# Fitting a nanobody to a patch of rings and loops

A protein surface that mixes aromatic rings, an acidic side chain and exposed loop backbone poses an awkward chemical problem. A binder has to cover the oily parts without leaving the polar groups cut off from water and short of partners. The site here, on a DUF6970 domain-containing protein from Flavobacteriia, offered just that mixture to a series of nanobody variants. Every structure and outcome below was computed, and none was measured.

Target sequence: MKTFSISCLCMAFLSGCAPRLSSGPKCLPDALTAFQTWCCASGAHLDKYSFQGQPVYLFEPGTCGADMPTYVLDQHCDTLGFLGGFAGFTQIQGIDFASNASFQGSIWKN

Starting nanobody: DVQLVESGGGLVQPGGSLRLSCAASGRTSSIITMGWFRQAPGKEREFIGAIIGGTGITYYALSEKGRFTISRDNSKNTLYLQMNSLRPEDTAVYYCAASAIDANNENSKKKYWGQGTLVTVSS

Numbering runs sequentially along each chain, without an antibody scheme. In the starting model, the nanobody's binding loops (CDR1, CDR2 and CDR3) and part of its framework met the target loops carrying D67 and F86, along with nearby strands and the target's helical W38. Each candidate was made from the running best and compared with it.

## Candidate 1: K111W

The binder's K111, in CDR3, lay against target F86 and hydrogen-bonded to its backbone. With K111W, the complex was predicted to be less stable, and lysine stayed. No reliable pose emerged, though a rigid indole may be unable to reach the backbone as a flexible lysine can.

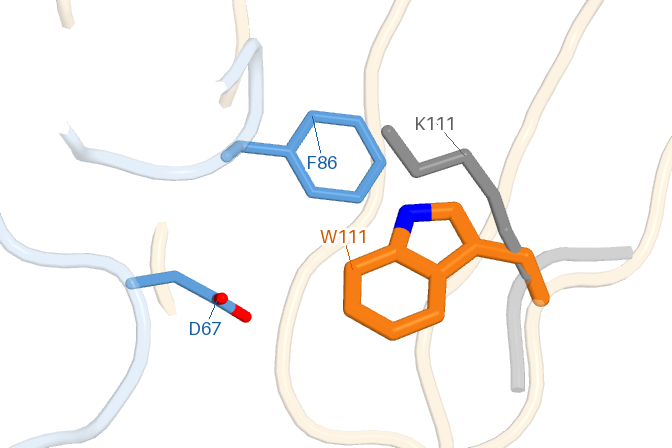
K111W near target D67 and F86, with the old side chain gray, the new one orange and target residues blue. Here and below, any dashes link polar atoms that lie close in one sampled model; the text follows the consensus of the predictions, so the two can differ.

## Candidate 2: S99I and K111M

Both S99 and K111 in CDR3 touched target F86, with the lysine also bonding to its backbone. The S99I and K111M variant's affinity was estimated to be far lower than that of the running best. Its placement was uncertain. Both edits removed hydrogen-bonding groups, a plausible cost, but their effects could not be separated.

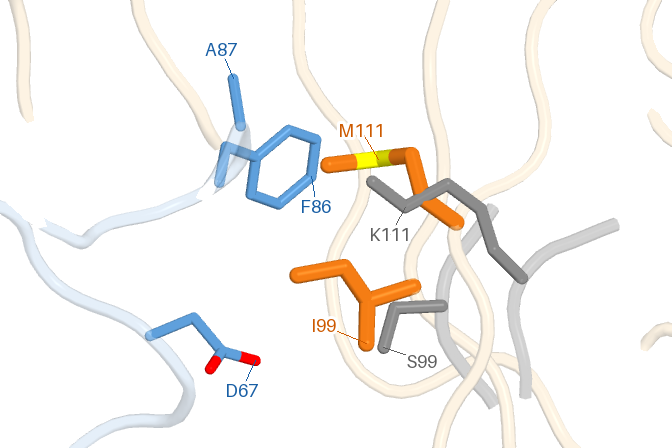
S99I and K111M with target D67, F86 and A87.

## Candidate 3: G35E

G35, in CDR1, only grazed target F86. G35E, compared with the running best, was predicted to reduce affinity sharply, so the starting design remained in place. There was no dependable pose to inspect, but glutamate may have forced bulk and charge into a tight space beside the ring.

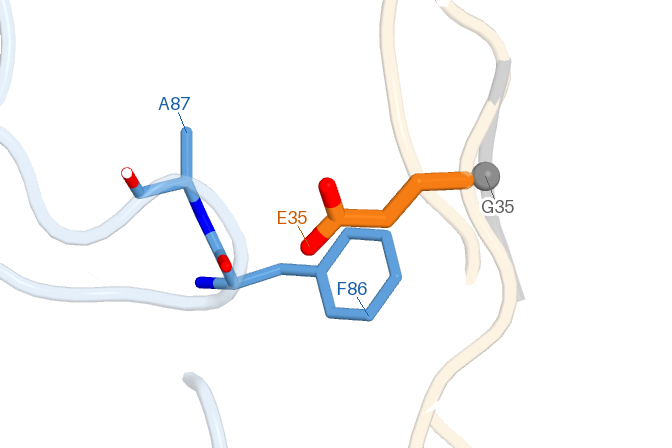
G35E laid onto the earlier design's pose, with target F86 and A87.

## Candidate 4: T58V and S99R

T58 in CDR2 had no consistent contact with the target, while S99 in CDR3 rested on target F86. The sequence containing T58V and S99R was predicted to bind far more tightly, and it became the running best with both edits.

R99 lay against target D67 and F86 and formed a salt bridge with D67, while the binder's K109 lost its own bridge to that residue. Binder F47 gained contact with target F82 and F86, binder Y59 bonded to the D67 backbone, and binder L62 left F82. Arginine probably suited this spot because its long stem can cover a ring while its charged tip pairs with an acid. V58 still made no lasting contact, although an indirect contribution could not be excluded.

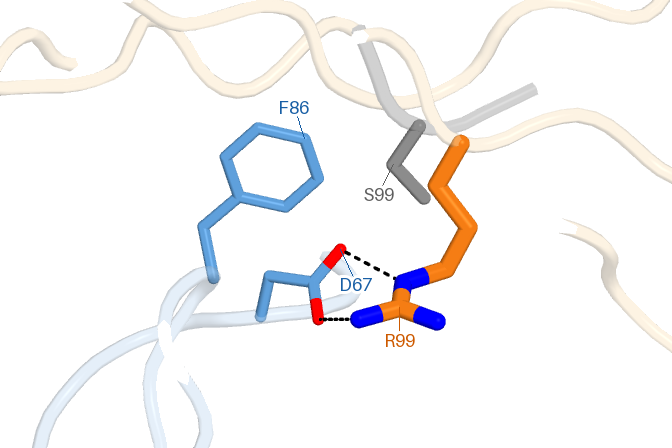
S99R with target D67 and F86.

## Candidate 5: R99V

The binder's R99 spanned target F86 and the charge of D67. With R99V, predicted binding suffered badly, and arginine was kept. The variant could not be placed with confidence. Since V58 was still present, the comparison showed that the running best depended on arginine, probably for both reach and charge.

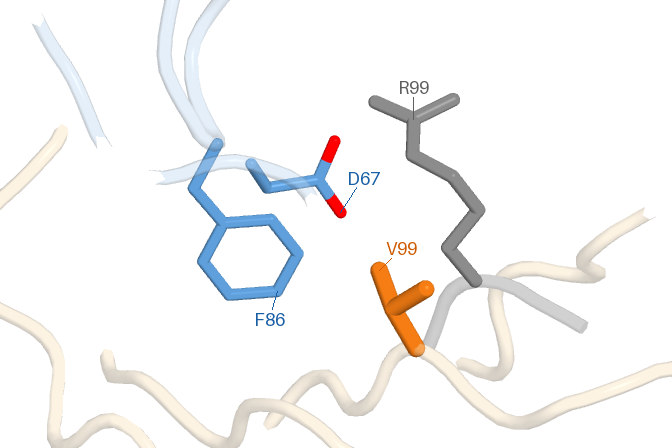
R99V with target D67 and F86.

## Candidate 6: T33V and G35A

In CDR1, T33 hydrogen-bonded to target D67 and touched D67 and F86, while G35 skimmed F86. Once the binder acquired T33V and G35A, the complex was expected to be much less stable.

V33 kept the packing but lacked the hydroxyl for the hydrogen bond. A35 reached target F86, yet the binder's F47 and A50 lost contact with it. The missing bond, a methyl group unsettling the ring, or both could have been responsible.

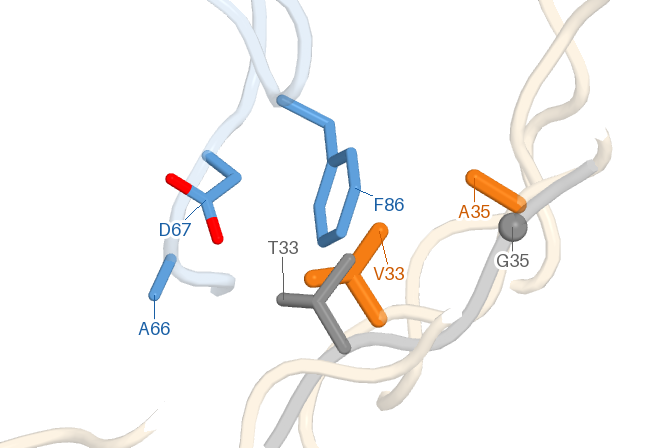
T33V and G35A with target A66, D67 and F86.

## Candidate 7: G35R

This edit put arginine at the binder's G35, on the fringe of target F86. The G35R variant's affinity was estimated to be far below that of the running best. No trustworthy pose resulted. With opposite charges faring alike, the likelier trouble was size or the burial of any charge.

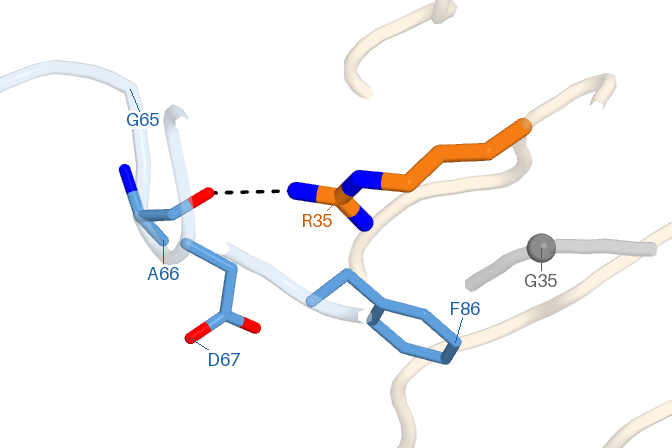
G35R with target G65, A66, D67 and F86.

## Candidate 8: I32L

I32, in CDR1, leaned on target A66. I32L was predicted to enhance affinity over the running best and was carried forward. L32 touched the same alanine, so the contacts did not explain the gain. Moving the side chain's branch farther from the backbone may have eased the fit.

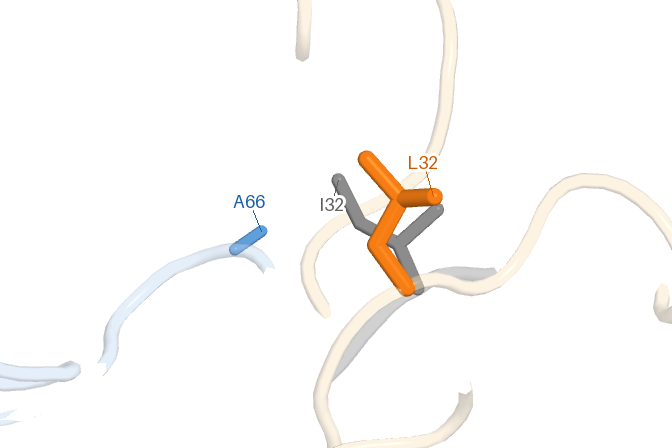
I32L with target A66.

## Candidate 9: Y59M

Y59, in CDR2, sat against target P69 and F82 and hydrogen-bonded to the backbone of D67 and F86. The sequence containing Y59M bound more loosely in the prediction, so tyrosine stayed.

M59 still touched target P69 and F82 but made none of those bonds, and binder F47 lost F82. Elsewhere, binder G53 gained a backbone hydrogen bond with target A66, and binder T55 met target M68. These additions apparently did not make up for tyrosine's polar anchoring.

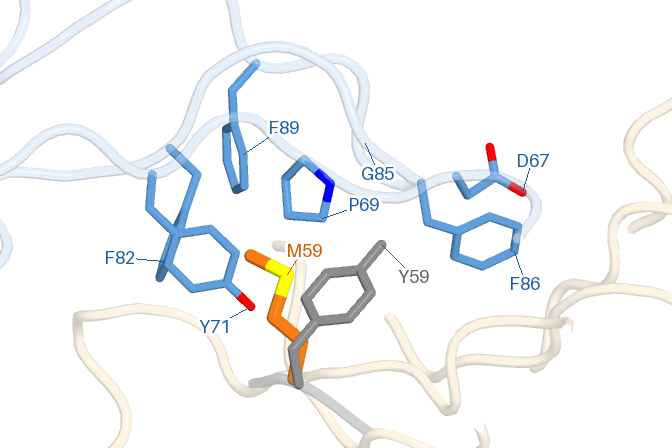
Y59M with target residues including D67, P69, F82 and F86.

## Candidate 10: T33L and A97W

The binder's T33 bonded to target D67, and both it and A97 in CDR3 bordered target F86. With T33L and A97W together, computed binding suffered severely. The pose was unresolved. Leucine could not supply the hydroxyl and tryptophan may have crowded F86, but neither edit was tested alone.

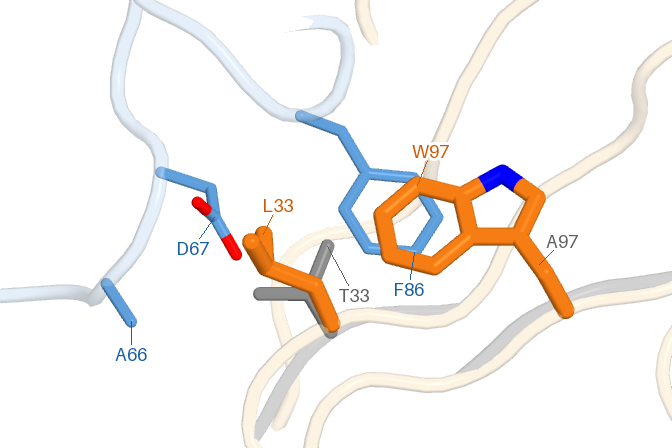
T33L and A97W laid onto the earlier design's pose, with target A66, D67 and F86.

## Candidate 11: A97S

The binder's A97 offered a small nonpolar surface to target F86. Given A97S, the complex was predicted to be less stable, and alanine was retained. S97 still touched F86, while target F82 exchanged contact with binder F47 for contact with binder L62. A hydroxyl was probably a poorer neighbour for the ring in this oily setting.

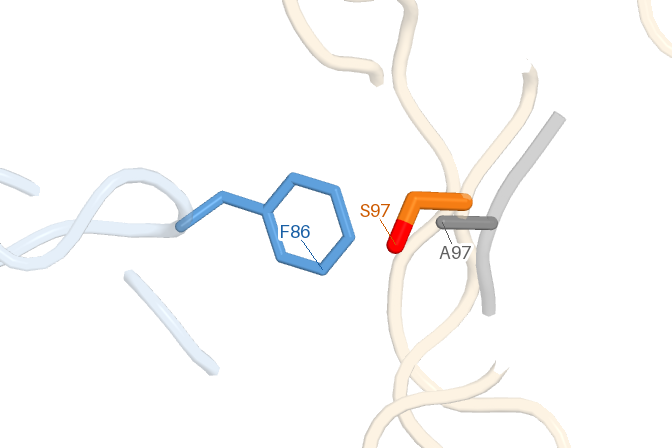
A97S with target F86.

## Candidate 12: T33N and R99M

The binder's T33 and R99 held target D67 by hydrogen bond and salt bridge, respectively, and both touched F86. The T33N and R99M variant's estimated affinity was much lower than that of the running best.

N33 bonded to the backbone of target A66 instead, and M99 kept only F86. Binder Y59 lost its bond to the D67 backbone, and binder F47 lost target F82. Stripping D67 of its polar partners was the likely cost, though each edit's share was unknown.

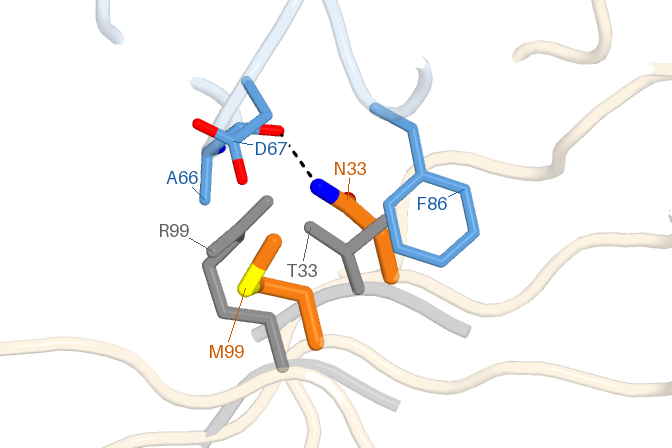
T33N and R99M with target A66, D67 and F86.

## Candidate 13: I52N and R99Y

I52 in CDR2 covered target G65 and M68, while R99 in CDR3 engaged D67 and F86. Relative to the running best, I52N with R99Y was predicted to reduce affinity greatly. No convincing arrangement was found. Tyrosine cannot form the salt bridge and asparagine is a poor match for methionine, so either edit might have contributed.

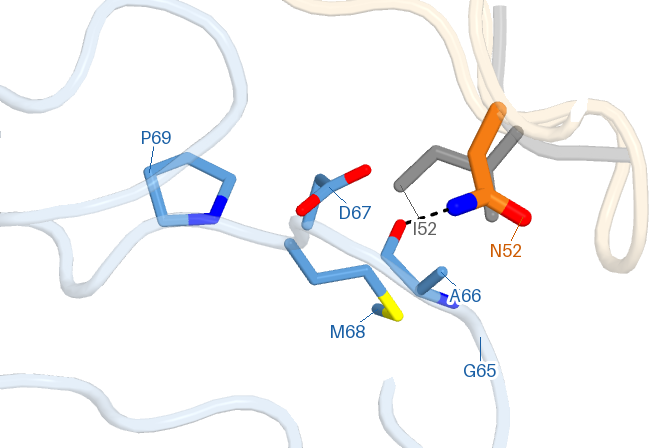
I52N with target G65, A66, D67, M68 and P69.

## Candidate 14: G35L

Here an uncharged, oily side chain replaced the binder's G35, which scarcely reached target F86. The sequence containing G35L was modelled as binding far more loosely. Its geometry was uncertain, but acidic, basic and nonpolar replacements had now all ranked poorly. Lack of room was the simplest inference, although the backbone might also have needed glycine's flexibility.

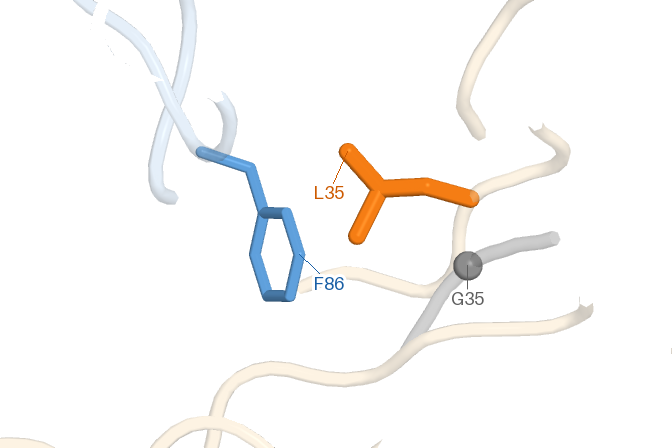
G35L with target F86.

## Candidate 15: I57F

I57, in CDR2, rested against W38 in a target helix. With I57F, predicted binding improved, and this candidate became the running best.

F57 kept target W38 and also reached P69. Binder I52 shifted from target G65 to D67, and binder K109 met target A66. The broader ring probably helped by spanning tryptophan and proline, both good partners for an aromatic side chain.

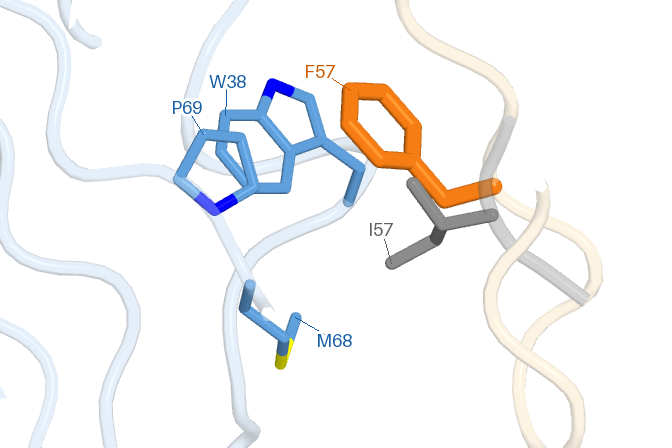
I57F with target W38, M68 and P69.

## Candidate 16: Y59L

The binder's Y59 now touched target P69, F82 and G85 while bonding to the backbone of D67 and F86. With Y59L in place, the complex was expected to be far less stable, and the edit was dropped.

L59 contacted target P69, Y71 and F82 without the hydrogen bonds. Binder F47 lost target F82 and F86, and binder F57 lost target W38. As with methionine, nonpolar contact alone seemed insufficient, and tyrosine may also have positioned its neighbours.

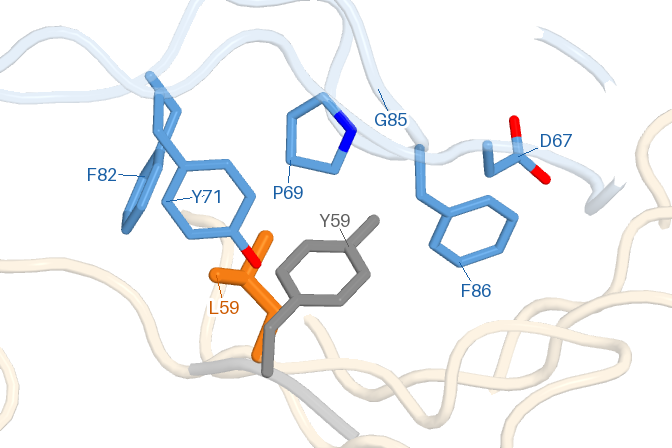
Y59L with target D67, P69, Y71, F82, G85 and F86.

## The final design

The best design overall carried I32L, I57F, T58V and S99R. It ranked far above the start in predicted binding, and its interface was modelled with confidence.

Final nanobody: DVQLVESGGGLVQPGGSLRLSCAASGRTSSILTMGWFRQAPGKEREFIGAIIGGTGFVYYALSEKGRFTISRDNSKNTLYLQMNSLRPEDTAVYYCAARAIDANNENSKKKYWGQGTLVTVSS

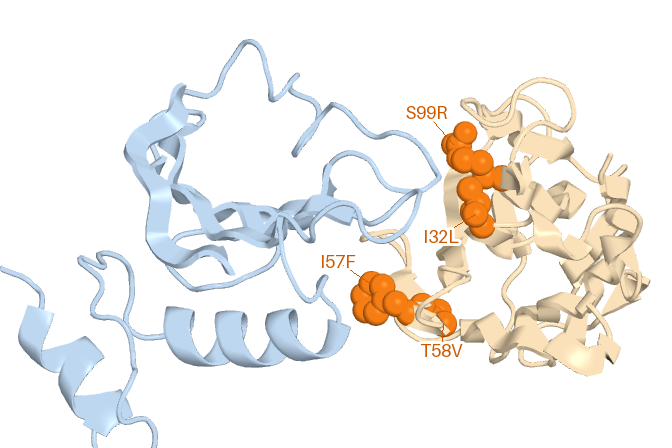
The final complex, with the target pale blue, the binder pale orange and side chains that differ from the start as orange spheres.

## What this target wants from a binder

The predictions favored a close enclosure for target F86 and polar partners for target D67. Binder F37, F47 and A50 helped line the enclosure, though they were never varied. It fared best with glycine at binder position 35, alanine at 97 and a lysine at 111 bonding to the F86 backbone. Threonine at 33 and arginine at 99 served both target residues, touching the ring while pairing with the acid.

Around that core, the models preferred leucine at binder position 32 against target A66, phenylalanine at 57 across target W38 and P69, and tyrosine at 59 to combine packing with backbone hydrogen bonds. Binder I52 covered target M68, but its importance was never isolated.

The predictions argued against adding a side chain at binder position 35, putting a hydroxyl at 97, or trading the polar anchors at 59, 99, 111 and probably 33 for hydrophobic bulk.